Changing a nanobody against a putative pterin-4-alpha-carbinolamine dehydratase

The surface this nanobody covers combines a largely loop-like stretch near the target's N-terminus with neighbouring helices, and mixes acidic side chains, hydrophobic patches and exposed backbone. The target is a putative pterin-4-alpha-carbinolamine dehydratase from an Elusimicrobiota bacterium, possibly just one domain of it. Every structure and outcome here is a computer prediction, untested in the lab.

Target: MESAQKELSELADLEFTPYHPGSPIPQDEGLSIILDQLGGGWSIDAKRRLVKEFRFKDFREALAFADRVGEFAESVHHHPEITVGWGFAKVSVWTHAIDGLCESDFVFAAKVDALE

Starting nanobody: QVKLEESGGGSVQAGGSLRLSCAASGHTIRYSIVGWFRQVPGKEREGVARILAGSYYTWYADSVRDRFTISQDNAKNTVYLQMNSLKLEDTAIYYCTLRLPAGGGGRPREDVWGQGTQVTVSS

This is the structural model for those sequences.
């Protein structure tokens, strides 16, 4: 009986909607609370990007994952930076319009976890 | 202590509407996932709708999509569920839930649940 199970944030269930210009932007405390809801090894880097490195057996698996992330990004019109190397893919996402993070980036990240 | 109070349940004929309310106290709901579950006695609870409070990010079960609408009033620390075009199968006890951040010591997150409000749909 297969028992392997990854933990997925309930944020992954939410319907993705792009940032609406003029909407309130979470302050640092709010971002920290939402990051806690997301979990899953995501972090916020010094440039206010939401980042995670995914590990794989080899380059082929990492590239296949990056392709799935790319297809999802196209479907929701929200695009991360993706770095692929041997055994890893790093995903970096943010909202360009505000040069920072809002709720949409966290929903996006949660759905990327569901593609792994 | 965090508490959730549901209200707005009752009896209604099929095709009718009800609006449920969930008032939270002891915790500001903004940036938390607040949701509605329902349970028919003898069956497992099922998710109905969720919202990331303070935002417009929502989720609905397929069975209620386009009939139910979740919304919020942050000033009242309250979440609502507008239920339209009610069907017999919508009869259940409806529970509001709020997901709290994980506690100290590495324990899993814990959901806070209201006591439930009965919705009964008759033909």
């Amino acid at each position: 009986m297969e028992s392997a199970q990854k933990e997925l944030s309930e944020l992954a269930d939410l319907e993705f909607t792009p940032y609406h210009p003029g909407s309130p932007i979470p302050q640092d405390e709010g971002l920290s609370i939402i990051l806690d809801q997301l979990g899953g090894g995501w972090s916020i880097d010094a440039k206010r990007r939401l980042v995670k490195e995914f590990r794989f057996k080899d380059f082929r698996e990492a590239l296949a994952f990056a392709d799935r992330v790319g297809e999802f990004a196209e479907s929701v019109h929200h695009h991360p930076e993706i770095t692929v190397g041997w055994g890893f893919a790093k995903v970096s996402v943010w909202t360009h319009a505000i040069d920072g993070l809002c709720e949409s980036d966290f929903v996006f990240a949660a759905k990327v976890d569901a593609l792994e | 202590q965090v508490k959730l109070e549901e209200s707005g349940g009752g009896s209604v004929q099929a095709g009718g509407s009800l609006r449920l309310s969930c008032a939270a106290s002891g915790h500001t709901i903004r940036y938390s996932i607040v949701g509605w579950f329902r349970q028919v006695p003898g069956k497992e609870r099922e998710g109905v709708a969720r919202i990331l409070a303070g935002s417009y990010y929502t989720w609905y079960a397929d069975s209620v999509r386009d009939r139910f609408t979740i919304s919020q009033d942050n000033a009242k620390n309250t979440v609502y569920l507008q239920m339209n075009s009610l069907k017999l199968e919508d009869t259940a006890i409806y529970y509001c839930t709020l997901r709290l951040p994980a506690g100290g010591g590495g324990r899993p997150r814990e959901d806070v649940w209201g006591q439930g409000t009965q919705v009964t749909v008759s033909s």

Numbering runs sequentially along each chain, with no antibody scheme. Initially, the binder's CDR1 reaches the target helix bearing Ile33 and Ile34, while CDR2 lies along target residues Glu10 to His20 and against Glu103. Each mutant is made from the best design so far, which I call the parent sequence.

The R50M mutant is predicted to engage the target less strongly than the parent sequence. Arg50 in CDR2 forms salt bridges with the target's Glu10 and Asp13, whereas neutral methionine rests against target Leu8. That hydrophobic contact apparently does not repay the lost charge pairing, so Arg50 stays.

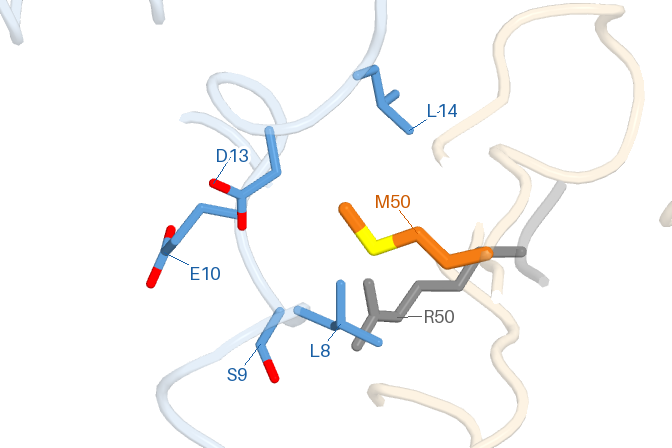
R50M with target Leu8, Glu10 and Asp13, showing the old side chain in gray, the new in orange and target residues in blue. Throughout, dashed lines are the polar contacts of just the one model drawn; the text goes by what most predictions agree on, which may be fewer bonds.

Relative to the parent sequence, S32I is expected to bind better. Ser32 in CDR1 only grazes target Gln37, and isoleucine only grazes that residue and target Ile33. However, the binder's Tyr31 and Ile33 gain backbone hydrogen bonds to Gln37, even as its Arg99 lets go of target Glu10. The branched side chain may favour a loop shape that presents the backbone well. S32I is carried forward.

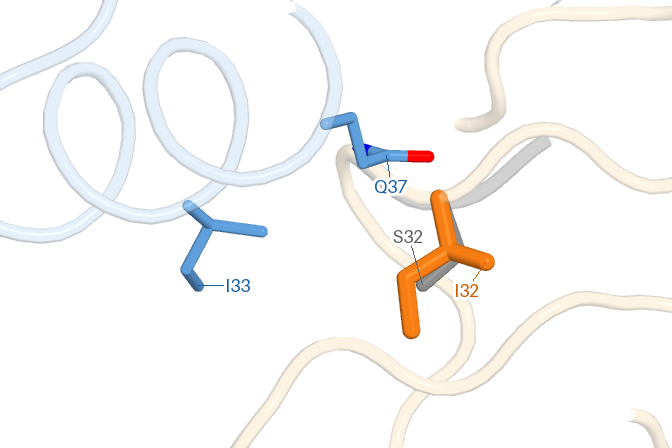
S32I with target Ile33 and Gln37.

Should the binder carry Y31M and I33H, its predicted affinity falls sharply. In the parent, Tyr31 lies on the target's Pro26, Gly30, Ile33 and Ile34, and binder Ile33 sits against target Glu10 and Leu11. Losing the flat ring or putting polar histidine beside a leucine could each hurt, but the mutant cannot be placed reliably.

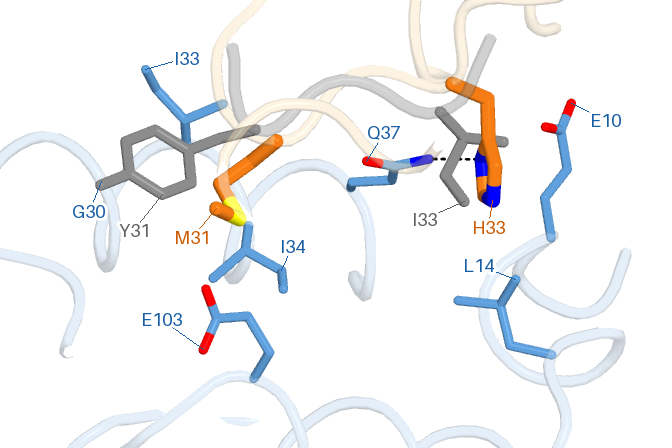
Y31M and I33H with target Glu10, Gly30, Ile33, Ile34 and Gln37.

The R30L mutant engages the target less strongly than the parent in the model. Arg30 in CDR1 has no stable contact, and leucine merely brushes target Ile33. Binder Tyr57 loses its packing on target Leu14, but the local contacts don't explain the decline.

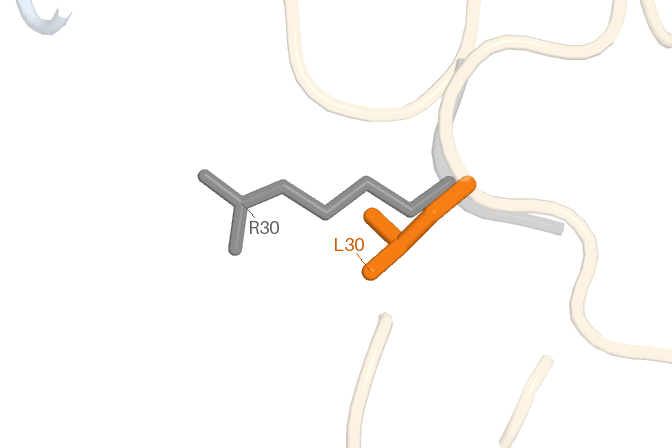
R30L, with no target residue close enough to draw.

Compared with the parent, I33Y is expected to bind far worse. No dependable pose emerges to replace the isoleucine's contacts with target Glu10, Leu11 and Gln37. Since this change stands alone, a reasonable inference is that the site has little room for an aromatic ring.

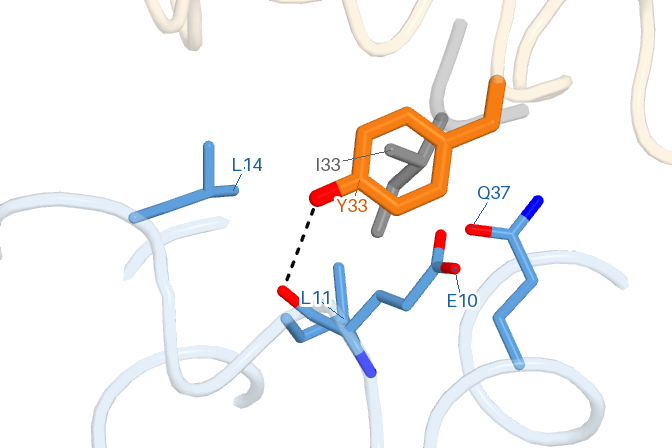
I33Y with target Glu10, Leu11, Leu14 and Gln37.

With L52P and S55Y, computed affinity drops steeply. Both original CDR2 residues touch target Glu103, and Leu52 also meets target Leu11. Proline may distort the loop and tyrosine may crowd it, but the mutant's placement is too uncertain to say.

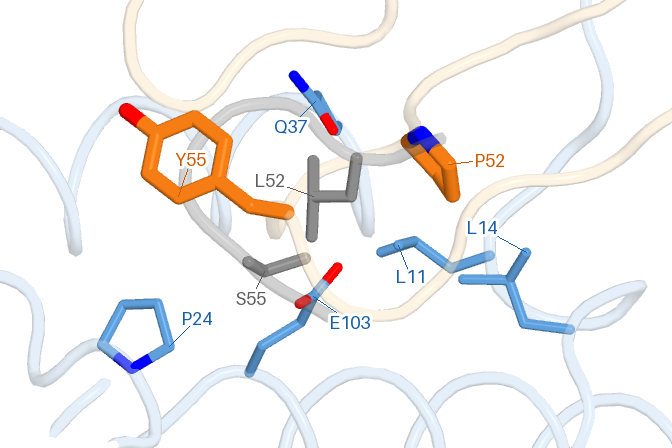
L52P and S55Y with target Leu11, Leu14 and Glu103.

The mutant with L52S and Y56W is predicted to engage the target much less strongly than the parent. Serine removes most of Leu52's hydrophobic surface. Tryptophan lacks the hydroxyl of Tyr56, which lies against target Thr17 and His20 and hydrogen bonds to the His20 backbone. Again there is no trustworthy pose, and either change could be responsible.

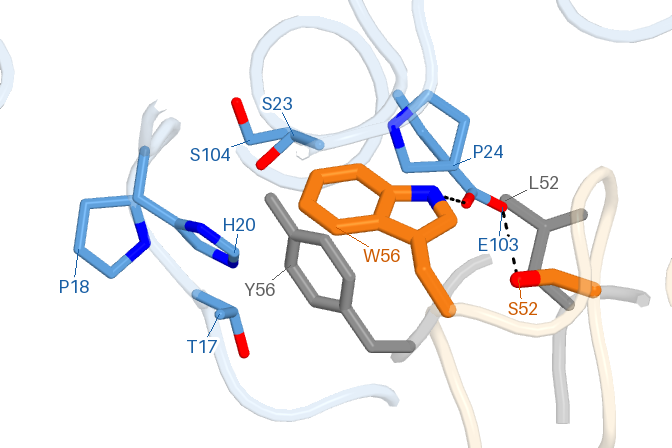
Y56W and L52S with target Thr17, His20 and Glu103.

Next to the parent, Y31W is modelled as binding far worse. Tryptophan keeps all of tyrosine's target partners, but over in CDR2, Tyr56 and Thr58 lose their hydrogen bonds to the backbone of target His20 and Glu15. Perhaps the larger ring shifts the whole binder, at a cost that new CDR2 contacts with target Phe16, Pro24 and Ser104 cannot cover.

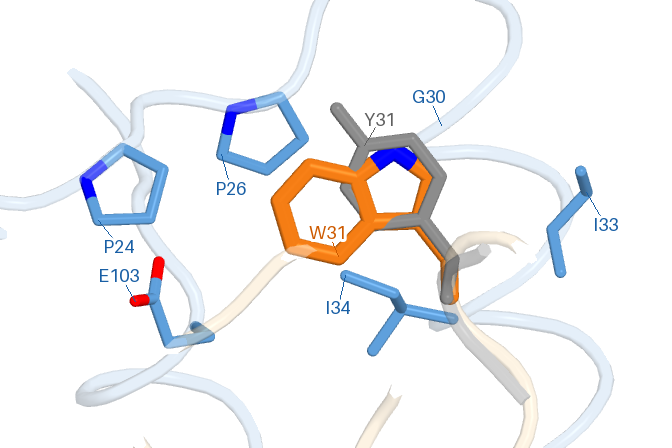
Y31W with target Pro26, Gly30, Ile33 and Ile34.

If the binder carries Y31W and L52Y, its expected affinity plunges. This enlarges both the residue on the target's Gly30 patch and the one against Leu11 and Glu103, and no reliable pose results. Y31W is already damaging alone, so we learn little about Tyr52.

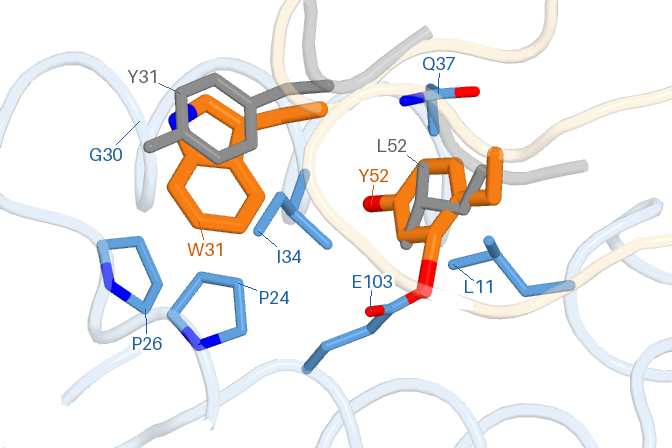
Y31W and L52Y with target Leu11, Pro26, Gly30, Ile34 and Glu103.

The mutant with Y57L and A102F is predicted to engage the target more strongly than the parent. Leu57 retains tyrosine's packing on target Thr17, Glu103, Ser104 and Val107, while giving up Leu14 and a hydrogen bond to the Thr17 backbone. In CDR3, Phe102 makes the same backbone hydrogen bond to target Asp36 that alanine does. Leucine may fit its site more comfortably, but the contacts show no clear gain and neither change can take sole credit. Both are kept.

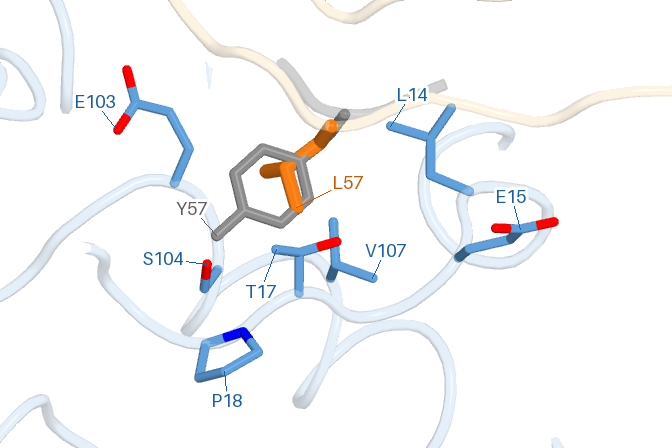
Y57L with target Leu14, Thr17, Glu103, Ser104 and Val107.

Relative to this new parent, P101S with F102S is expected to bind worse. Pro101 in CDR3 rests on target Ile33 and Asp36, whereas Ser101 only skims Asp36 and Gln37. Ser102 hydrogen bonds to the Asp36 backbone and touches Gln37, but binder Tyr31 loses its bond to Gln37. Two serines may leave the loop too flexible and polar for this helix.

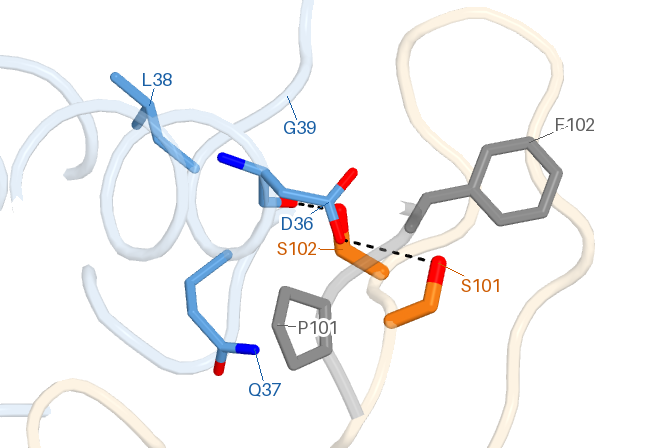
F102S and P101S with target Asp36 and Gln37, the old binder laid onto the new pose.

Should the binder carry R30L and R50P, its predicted affinity rises. Arg30 only brushes target Pro24, and Leu30 makes no lasting contact. Pro50 trades arginine's salt bridge with target Asp13 for packing on Ser9 and Leu14. The binder's Ile33 also gains target Ser9, and framework Phe37 gains Lys6 and Glu7. Compact proline may let the target's N-terminal stretch settle closer in a way methionine does not. R30L hurts alone in an earlier parent, which points toward proline, though R50P is never tested separately. Both changes go forward.

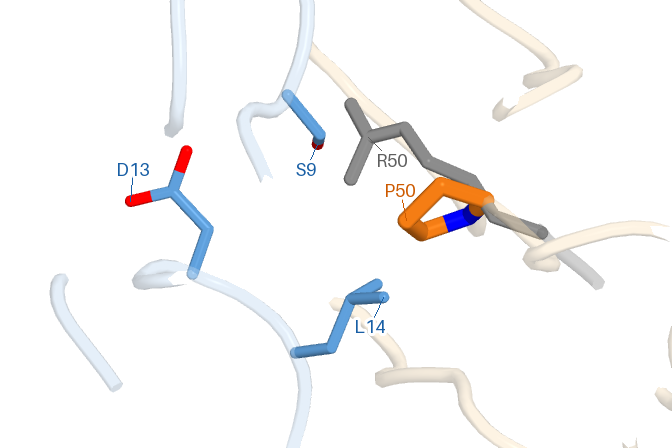
R50P with target Ser9, Asp13 and Leu14.

The mutant with I33A and T58N engages the target far less strongly than the parent, according to the model. Binder Ile33 now spans target Ser9, Glu10, Leu11 and Leu14, and alanine reaches only Ser9. Asn58 preserves threonine's backbone pairing with target Glu15. Framework Glu44 and Gly47 also lose their hold on target Lys6 and Gln5. A cavity at position 33 is the likelier cause, although the changes are not separated.

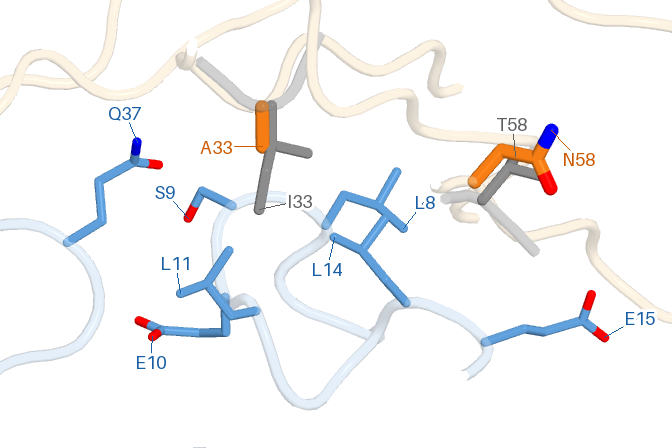
I33A and T58N with target Ser9, Glu10, Leu11, Leu14 and Glu15.

Against the parent, L52I with Y56L is predicted to bind much worse. Ile52 keeps leucine's contact with target Glu103 and adds Leu11 and Leu14. Leu56, however, has no stable contact, where tyrosine lies on target Thr17, Tyr19 and His20 and hydrogen bonds to the Pro18 and His20 backbone. Binder Leu57 and Trp59 lose contacts too, suggesting that Tyr56 helps anchor CDR2.

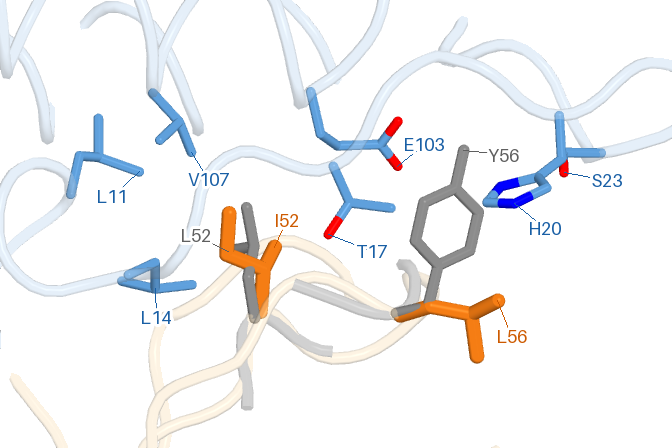
L52I and Y56L with target Leu11, Leu14, Thr17, His20 and Glu103.

With Y31T and R99M, expected affinity falls a long way. Threonine is probably too short to cover tyrosine's patch around target Gly30, and methionine cannot reproduce the salt bridge from CDR3 Arg99 to target Glu10. Lacking a credible pose, I can't divide the blame.

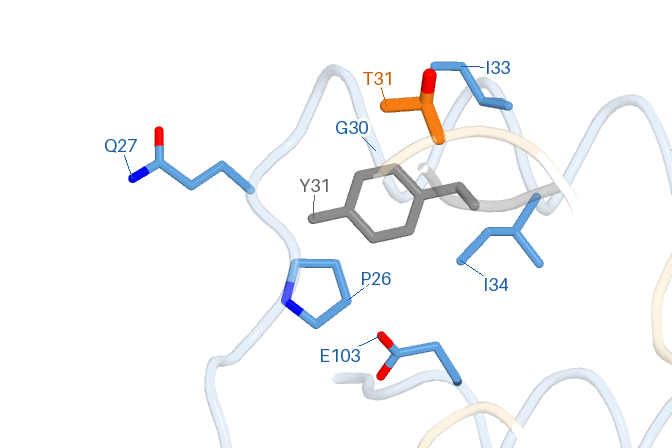
Y31T with target Pro26, Gly30, Ile33 and Ile34, the mutant laid onto the earlier design's pose.

The mutant with Y31P and F102I is computed to engage the target far less strongly than the parent. Pro31 keeps neither tyrosine's packing nor its backbone hydrogen bond to target Gln37, and binder Pro101 comes off target Ile33. Ile102 has no stable contact either, but Phe102 now only grazes target Asp36, so position 31 looks like the larger loss.

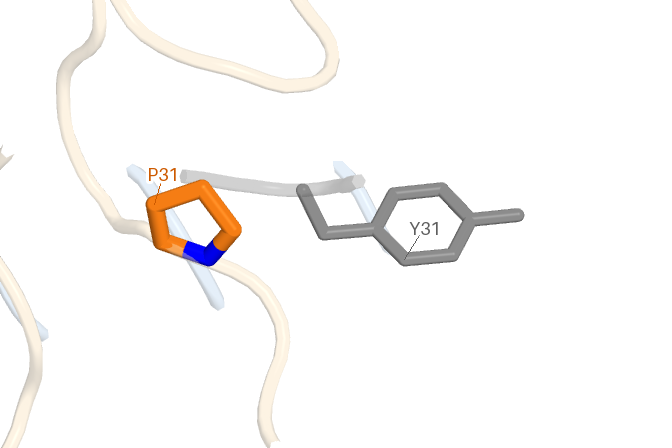
Y31P, the old binder laid onto the new pose, with no target residue near enough to draw.

Relative to the current parent, P101S with F102S is expected to bind far worse. Ser102 again reaches target Asp36 and Gln37, where phenylalanine makes little contact. But Ser101 loses proline's packing on target Ile33, and binder Ile33 loses target Leu14. As before, the new polar contact seems a poor trade for hydrophobic packing.

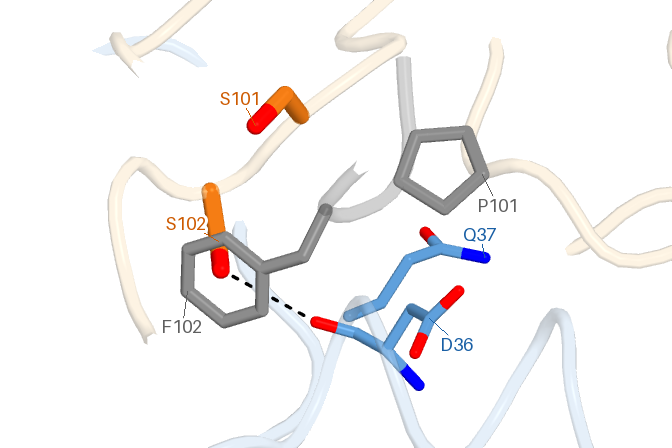
F102S and P101S with target Asp36 and Gln37, the old binder laid onto the new pose.

The best design overall carries R30L, S32I, R50P, Y57L and A102F. It is predicted to bind far better than the start, with a confidently modelled interface.

Final nanobody: QVKLEESGGGSVQAGGSLRLSCAASGHTILYIIVGWFRQVPGKEREGVAPILAGSYLTWYADSVRDRFTISQDNAKNTVYLQMNSLKLEDTAIYYCTLRLPFGGGGRPREDVWGQGTQVTVSS

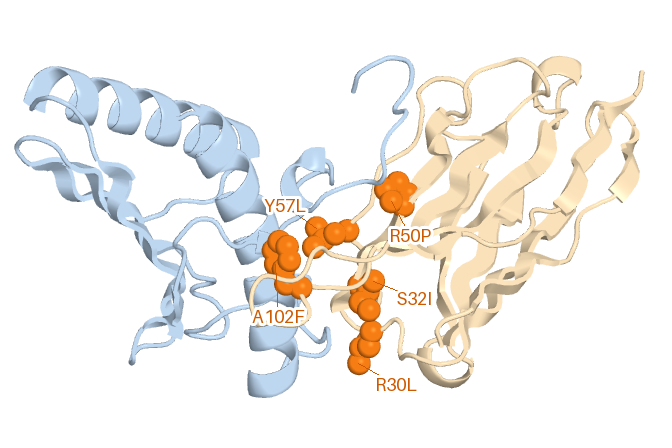
The final complex, with the target pale blue, the binder pale orange and side chains that differ from the start as orange spheres.

For this target, the predictions favour tyrosine at binder position 31 over the patch around target Gly30, isoleucine at 33 against target Leu11 and Leu14, and tyrosine at 56 to reach the backbone near target His20. Isoleucine at 32 appears to support backbone bonding to target Gln37. Compact nonpolar residues suit the remaining packing sites: Pro50, Leu52, Leu57 and Pro101, though all were changed only in pairs to reach or test those identities.

The final model also uses positions never tested alone. Binder Arg99 and Arg109 pair with target Glu10, and Arg65 and the Thr58 backbone with target Glu15. Binder Trp59 covers target Leu14, while Phe37, Glu44, Gly47 and Trp113 hold target residues Gln5 to Leu8. The predictions argue against enlarging binder positions 31 or 33, and against methionine at 50. Combinations that shrink 31 or 33, replace Tyr56 or Leu52, or put serines at 101 and 102 also fare poorly.